Engineer: Which surface of the target does this antibody Fv cover?

Analyst: A patch of loops and helices on DJ-1 homolog C (DJ1C) from Arabidopsis thaliana. Every structure and binding effect here is computed, not measured.

Engineer: The target sequence is: KKVLVPIGYGTEEIEAVVLVDVLRRAGADVTVASVEQKLEVEGSSGTRLLADVLISKCADQVYDLVALPGGMPGAVRLRDCEILEKIMKRQAEDKRLYGAISMAPAITLLPWGLLTRKRTTGHPAFFGKLPTFWAVKTNIQISGELTTSRGPGTSFQFALSLAEQLF

The starting heavy (HC) and light (LC) chains are: VH: EVQLVQSGAEVKKPGASVKVSCKASGYTFTDYYIHWVRQAPGQGLEWIGGINPDSGYTTYRRKFQGRVTMTADTSTSTVYMELSSLRSEDTAVYYCAREGYEGMDVWGQGTLVTVSS VL: DVQVTQSPSSLSASVGDRVTITCRSSQSLVYSEGNTYLSWYLHKPGKAPQLLIYEVSNRFSGVPDRFSGSGSGTDFTLTISSLQPEDFATYYCMQSTYFPYTFGQGTKVEIK

The two are predicted to dock like this:
């Protein structure tokens, strides 16, 4: 099972590292991809993270899961990455799994149009930006191929839910 | 087993109100939206409105705005639809249906509401 | 509001016939360059409606493969490839891209 976890400047470290660690322990082939110009990026709390590859190397790959960490400005960096946008739209179009935690649902997925009629949760500070009728306050929300979660405190639940869906 | 079970048939006079219940079981109540759809004799299906049981947010078809109220009671996993100022053209079978990702996949058995003088 | 119009309003057919029902919306049902929320329901007298097809062409769980959906934008079709005795019913399309959700007026399929 192949998994993509993109990161960028200001990615939330807990959310990213928990995703990678839990999924690798579950037996997934996890690729950490930088959306920046170099492999080393600084997370939202100042931790330096080293990606496996640049996102440009992922453009033509097929993933069983793409999981987005949050963080500010991390979620914005992911949103503004055209290569990642194309990967995610293809993921959704092919009904393959994708996930987003914390700020990523509202900041990253919503502008890409990937929350249409999806029951969605997200970071409390950004909950009001989610579609009102479809927004929910659960810690984990599965809506078809999309899984969303609230923040660093739900990172393990989020990653475990994704691992269960993969295997 | 996933089920929606509705309250029994009602006979009402013009001007009265009716409150129909829809009790959900077999799934997590707040994970699915509930809609109400009616069918008058000889007519097609008509969407009335819907409720998000998690937030309590509602949306109603304009022709029912001001006459319909939908509420959810999470402690009993029950949605209610109240329709006021009843008229003879409100005579219909009223259905509740849950909506998930794939659409309205589970429906209640229907509740006949008859409005006659 | 988005109007959806079905054609025909009724038809008579025999077991084994190929049946085609069309649904046309007053505007595109494609939401944000993404999914198209057009679904088909089957309704028999005295029973609740049953979901057949969601998002234009996806069969709901348990629906026989003789049912298929197609179309895009504003024009949609439900096809029953070989009509069976249990298929005599009224069929509705419904758009759920925009509130208010709207049903077509229905197509009654009767035994010839």
């Amino acid at each position: 099972k192949k998994v993509l976890v993109p990161i960028g400047y200001g990615t939330e470290e807990i959310e990213a590292v928990v995703l990678v660690d839990v999924l690798r322990r579950a037996g997934a082939d996890v690729t950490v991809a930088s959306v920046e110009q170099k492999l080393e990026v600084e997370g939202s709390s100042g931790t330096r993270l080293l990606a496996d590859v640049l996102i440009s190397k992922c453009a033509d790959q097929v993933y069983d899961l793409v999981a987005l960490p949050g963080g500010m400005p991390g979620a914005v960096r992911l949103r503004d990455c055209e290569i990642l946008e194309k990967i995610m739209k293809r993921q959704a179009e092919d009904k393959r799994l994708y996930g987003a935690i914390s700020m990523a649902p509202a900041i990253t997925l919503l502008p890409w149009g990937l929350l249409t009629r999806k029951r969605t949760t997200g970071h409390p500070a950004f909950f009001g930006k989610l579609p009102t009728f479809w927004a929910v306050k659960t810690n984990i929300q599965i809506s078809g191929e999309l899984t969303t979660s609230r923040g660093p405190g739900t990172s393990f639940q989020f990653a475990l839910s994704l691992a269960e869906q993969l295997f | 087993e996933v089920q929606l079970v509705q309250s029994g048939a009602e006979v009402k006079k013009p001007g009265a109100s009716v409150k129909v219940s829809c009790k959900a079981s077999g799934y997590t109540f707040t994970d699915y939206y509930i809609h109400w759809v009616r069918q008058a004799p000889g007519q097609g299906l008509e969407w009335i409105g819907g409720i998000n049981p998690d937030s309590g947010y509602t949306t109603y078809r304009r022709k029912f705005q001001g006459r319909v109220t939908m509420t959810a009671d999470t402690s009993t996993s029950t949605v209610y639809m109240e329709l006021s100022s009843l008229r003879s053209e409100d005579t219909a079978v009223y259905y509740c249906a849950r909506e998930g990702y794939e659409g309205m996949d589970v429906w209640g058995q229907g509740t006949l509401v008859t409005v006659s003088s | 509001d988005v109007q959806v119009t079905q054609s025909p309003s009724s038809l008579s057919a025999s077991v084994g016939d190929r049946v085609t029902i069309t649904c046309r919306s007053s505007q595109s049902l494609v939401y944000s360059e993404g999914n198209t929320y057009l679904s088909w329901y089957l309704h028999k007298p005295g029973k609740a409606p049953q979901l057949l097809i969601y998002e234009v062409s996806n069969r709901f769980s348990g629906v026989p493969d003789r049912f298929s959906g197609s179309g895009s934008g504003t024009d949609f079709t439900l096809t029953i490839s070989s009509l069976q005795p249990e298929d005599f019913a009224t069929y509705y399309c419904m758009q759920s891209t925009y509130f208010p959700y709207t049903f077509g007026q229905g197509t009654k399929v009767e035994i010839k």

Numbering is sequential along each chain, and residues without a chain label are the target's. What comes of serine in place of LC Glu33 and tyrosine in place of LC Ser96?

Analyst: Predicted binding stays equally poor. Neither this candidate nor the start has a reliable placement on DJ1C, and the start remains the parent sequence.

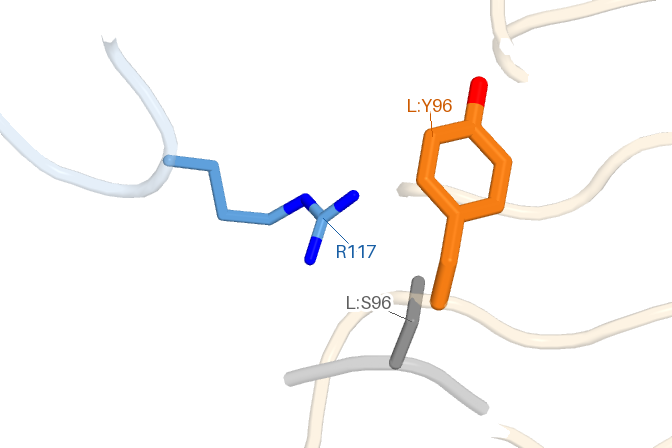
Tyrosine in place of LC Ser96 with Arg117, showing the old side chain gray, the new orange and the target blue. Dashes in these pictures mark polar contacts in a single prediction; some don't hold up in repeat predictions, and the text doesn't count them.

Engineer: And aspartate in place of LC Tyr31?

Analyst: Predicted affinity is higher, so this becomes the parent sequence. Its placement is still uncertain, leaving no contacts to explain the gain.

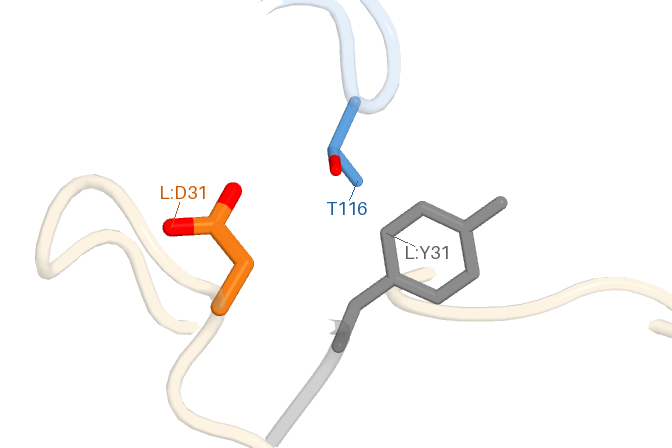
Aspartate in place of LC Tyr31, with Thr116.

Engineer: What about valine in place of HC Thr59, threonine in place of LC Glu33 and tyrosine in place of LC Ser96?

Analyst: The modelled interaction gets stronger, and all three carry forward. A definite arrangement emerges: HC Val59 rests against Phe133, LC Thr33 against Leu114, and LC Tyr96 against Arg117, which its backbone also hydrogen-bonds. Valine plausibly suits the nonpolar ring, but no single mutation can take the credit.

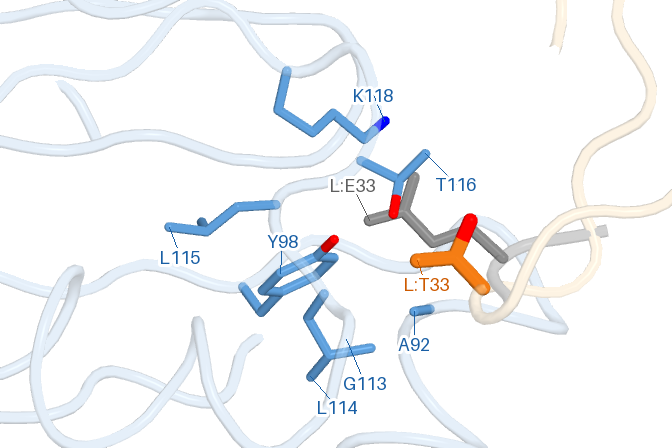
Threonine in place of LC Glu33, with Gly113, Leu114, Thr116 and neighbours.

Engineer: Glutamine in place of HC Tyr32, with isoleucine in place of HC Asp54?

Analyst: Predicted binding is far weaker, and both are dropped. HC Asp54 lies against Val136 and hydrogen-bonds the Lys137 backbone, while HC Tyr32 makes no lasting contact. The candidate can no longer be placed reliably, perhaps because isoleucine's side chain cannot form that bond.

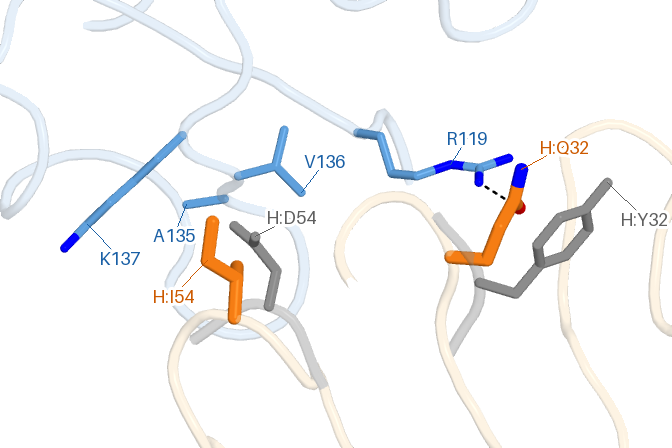
Isoleucine in place of HC Asp54 and glutamine in place of HC Tyr32, with Arg119, Val136 and Lys137.

Engineer: How does tyrosine in place of HC Gly100 fare?

Analyst: Predicted affinity is about the same, so glycine stays. Tyrosine adds packing against Arg119 and hydrogen bonds to Arg117, Gln141 and Ile142, but contacts lost elsewhere with Gly113, Gly144 and Glu145 may offset them.

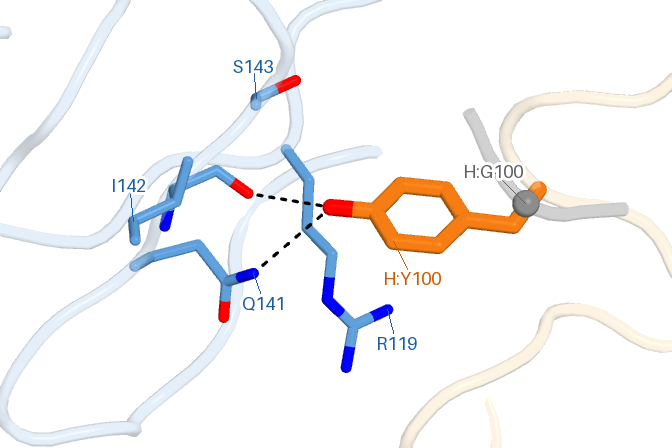
Tyrosine in place of HC Gly100, with Arg119, Gln141 and Ile142.

Engineer: Aspartate in place of HC Glu99, aspartate in place of LC Asn35 and glutamine in place of LC Tyr98?

Analyst: The set is expected to reduce affinity and is not kept. HC Asp99 preserves the salt bridge to Arg117, and LC position 98 stays out of steady contact. LC Asp35 trades hydrogen bonds with Lys95 and Glu145 for a salt bridge to Lys95. A neutral amide may better suit these oppositely charged partners.

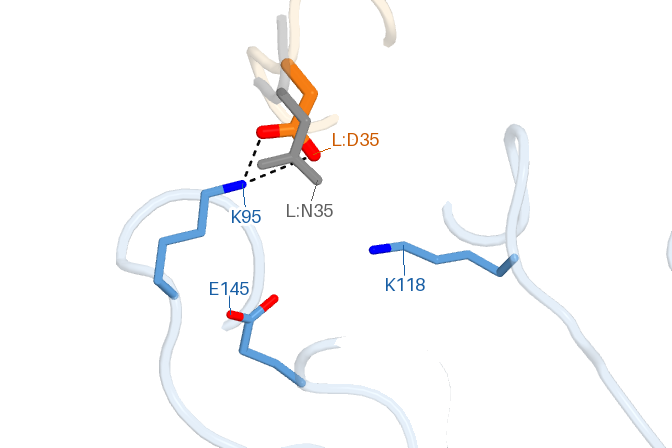
Aspartate in place of LC Asn35, with Lys95, Lys118 and Glu145.

Engineer: And glutamine in place of LC Tyr98 alone?

Analyst: It is predicted to improve binding and joins the parent sequence. Neither residue touches the target consistently, so contacts offer no explanation. The result suggests that one or both aspartates cause the preceding loss.

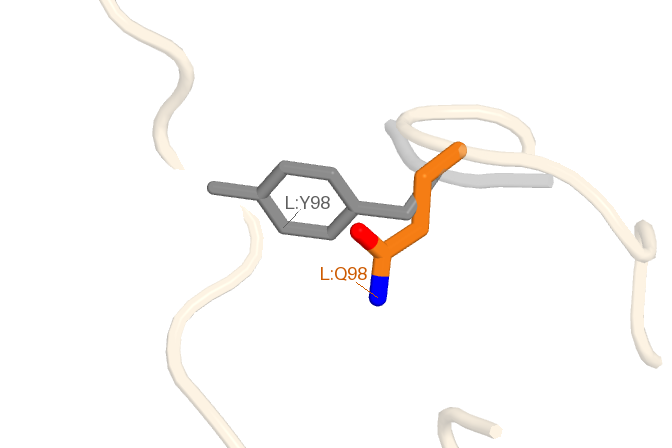
Glutamine in place of LC Tyr98, with no target residue near enough to show.

Engineer: Asparagine in place of LC Ser32, plus tryptophan in place of LC Phe99?

Analyst: Predicted affinity is much lower, and the parent sequence stands. LC Ser32 hydrogen-bonds Thr116 and the Gly113 backbone, while LC Phe99 nestles against Phe133 and Trp134. With both enlarged, the placement becomes uncertain, possibly through crowding.

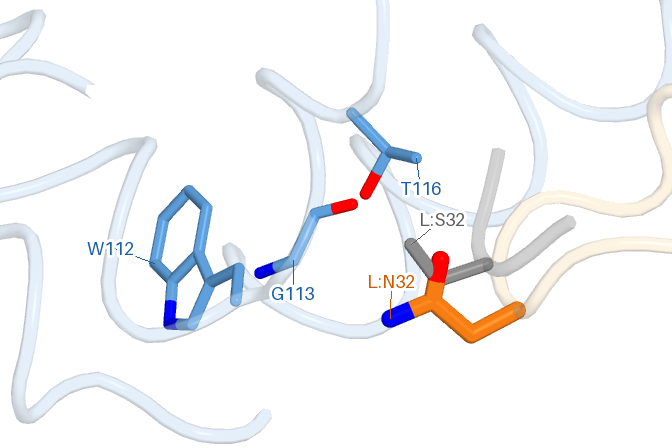
Asparagine in place of LC Ser32, with Trp112, Gly113 and Thr116.

Engineer: What does phenylalanine in place of LC Tyr101 do?

Analyst: It is predicted to impair binding, so tyrosine stays. Tyrosine hydrogen-bonds Arg117, whereas phenylalanine only grazes it. The missing hydroxyl is the likely cause, though HC contacts also shift, including two lost hydrogen bonds to Arg119.

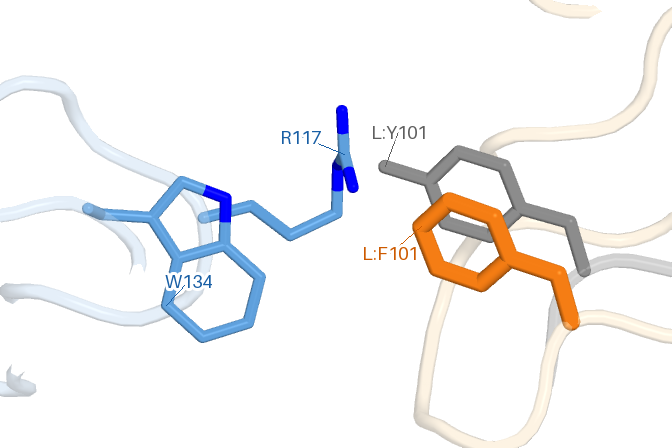
Phenylalanine in place of LC Tyr101, with Arg117 and Trp134.

Engineer: Tyrosine in place of HC Gly100, together with asparagine in place of LC Ser32?

Analyst: The modelled interaction gets weaker, and neither is kept. HC Tyr100 again reaches Arg117, Arg119 and Ile142, but LC Asn32 loses both of serine's hydrogen bonds, and the salt bridge from LC Glu55 to Lys95 disappears. Tyrosine alone is neutral in an earlier parent sequence, which casts suspicion on asparagine.

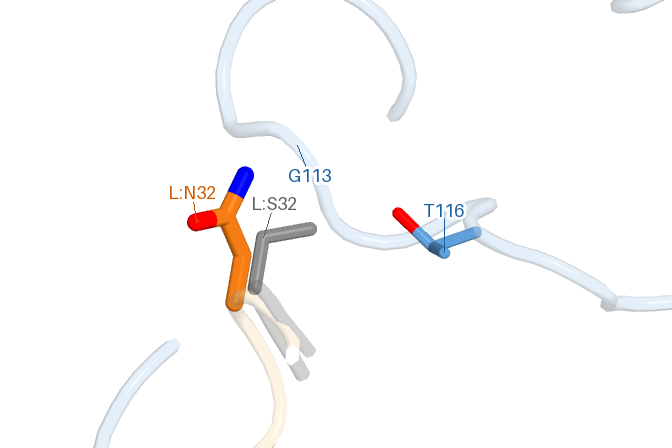
Asparagine in place of LC Ser32, with Gly113 and Thr116.

Engineer: How about threonine in place of HC Ser55 and asparagine in place of HC Tyr57?

Analyst: The pair is expected to enhance affinity and carries forward. HC Asn57 gives up tyrosine's packing with Phe133 but stays against Thr132 and hydrogen-bonds its backbone. HC position 55 shifts its faint contact from Thr132 to Phe127 and Ala135. The new bond may help, though the two effects cannot be separated.

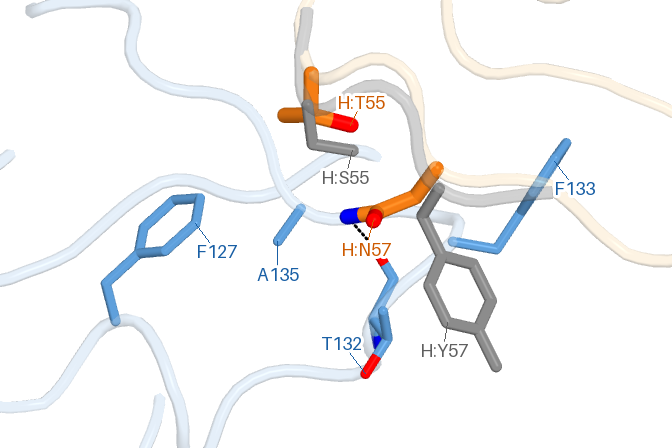
Asparagine in place of HC Tyr57 and threonine in place of HC Ser55, with Phe127, Thr132, Phe133 and Ala135.

Engineer: Tyrosine in place of HC Val106?

Analyst: Predicted binding is essentially unchanged, and valine stays. Neither side chain engages the target steadily.

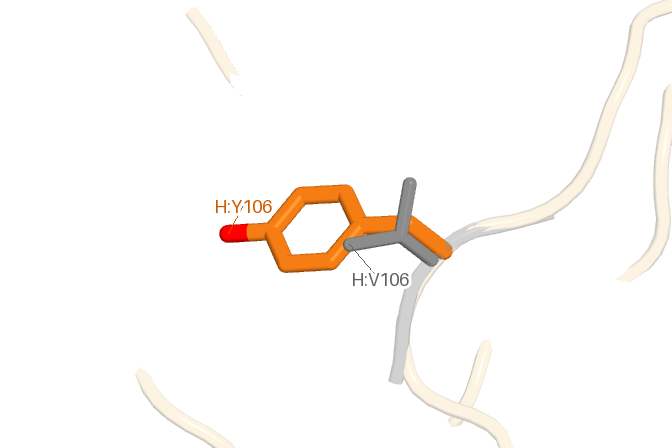
Tyrosine in place of HC Val106, with no target residue near enough to show.

Engineer: And isoleucine in place of HC Val59?

Analyst: Predicted affinity holds about level, so the parent sequence stands. Both lean on Phe133, which seems to accept either branched, nonpolar side chain.

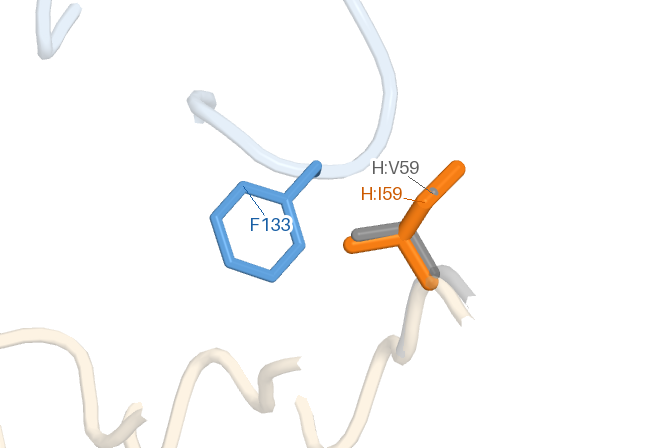
Isoleucine in place of HC Val59, with Phe133.

Engineer: What about tyrosine in place of HC Gly100 and asparagine in place of LC Ser32 on the current parent sequence?

Analyst: The modelled interaction hardly changes, and the pair is left out. HC Tyr100 contacts Arg117, Arg119, Trp134 and Ser143. LC Asn32 loses the bond to Thr116 but now retains the one to Gly113, which may help explain why the pair is tolerated here.

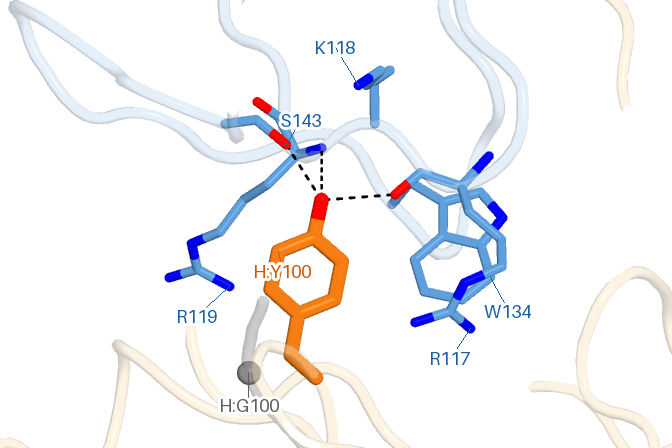
Tyrosine in place of HC Gly100, with Arg117, Arg119, Trp134 and Ser143.

Engineer: Tyrosine in place of HC Thr58?

Analyst: Predicted binding is slightly stronger, and the mutation is kept. Either residue merely brushes Phe133, so the effect may be indirect: LC Asn35 gains a hydrogen bond to Glu145.

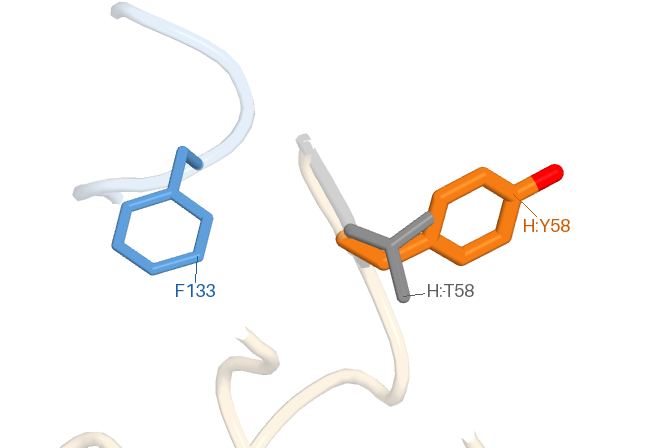
Tyrosine in place of HC Thr58, with Phe133.

Engineer: Asparagine in place of LC Ser32, aspartate in place of LC Asn35 and tryptophan in place of LC Phe99?

Analyst: Predicted affinity is far lower, and none is kept. LC Asn32 loses the Gly113 hydrogen bond, while LC Trp99 still meets Phe133 and Trp134. LC Asp35 forms salt bridges with Lys95 and Lys118 but sits near the negative Glu145. Repulsion may contribute, though the other candidate pairing LC Asn32 with LC Trp99 also fares badly without it.

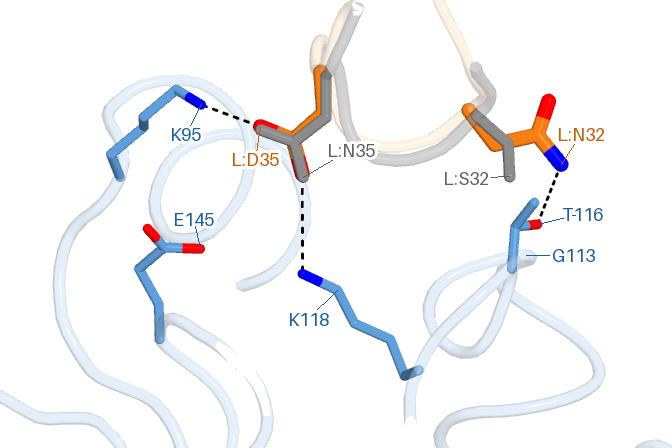
Aspartate in place of LC Asn35 and asparagine in place of LC Ser32, with Lys95, Gly113, Thr116, Lys118 and Glu145.

Engineer: Which candidate is best overall?

Analyst: The one that adds HC Tyr58, with far stronger predicted binding than the start and a confidently modelled interface. It also carries HC Thr55, HC Asn57, HC Val59, LC Asp31, LC Thr33, LC Tyr96 and LC Gln98.

Its sequence is: VH: EVQLVQSGAEVKKPGASVKVSCKASGYTFTDYYIHWVRQAPGQGLEWIGGINPDTGNYVYRRKFQGRVTMTADTSTSTVYMELSSLRSEDTAVYYCAREGYEGMDVWGQGTLVTVSS VL: DVQVTQSPSSLSASVGDRVTITCRSSQSLVDSTGNTYLSWYLHKPGKAPQLLIYEVSNRFSGVPDRFSGSGSGTDFTLTISSLQPEDFATYYCMQYTQFPYTFGQGTKVEIK

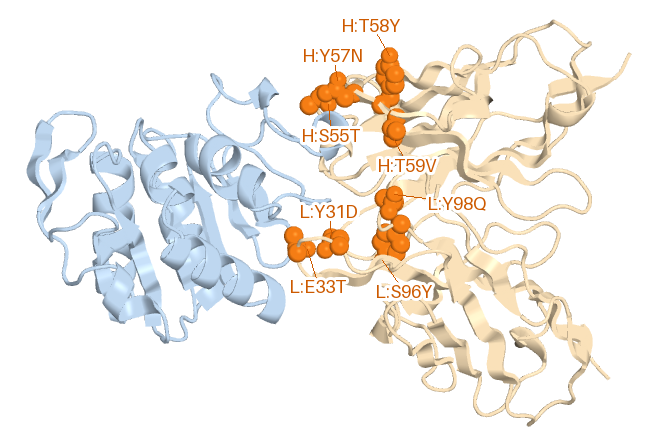
The whole final complex, with the target pale blue, the binder pale orange and mutated side chains as orange spheres.

Engineer: So what does this target want from a binder?

Analyst: The predictions favor surrounding Arg117 with an acid at HC Glu99, a hydroxyl at LC Tyr101, and rings at LC Tyr37 and LC Tyr96. For the Phe133 and Trp134 patch, they favor aromatic or nonpolar cover from HC Tyr33, LC Phe99, and valine or isoleucine at HC position 59. Compact polar residues bond to the target's backbone: HC Asn52, HC Asp54, HC Asn57 and LC Ser32. Neutral LC Asn35 serves both Lys95 and Glu145.

They argue against removing the LC Tyr101 hydroxyl. From combined mutations only, they also disfavor isoleucine at HC position 54, aspartate at LC position 35, and enlarging LC Ser32 and LC Phe99 together. Extra contacts, as HC Tyr100 shows, need not raise predicted affinity.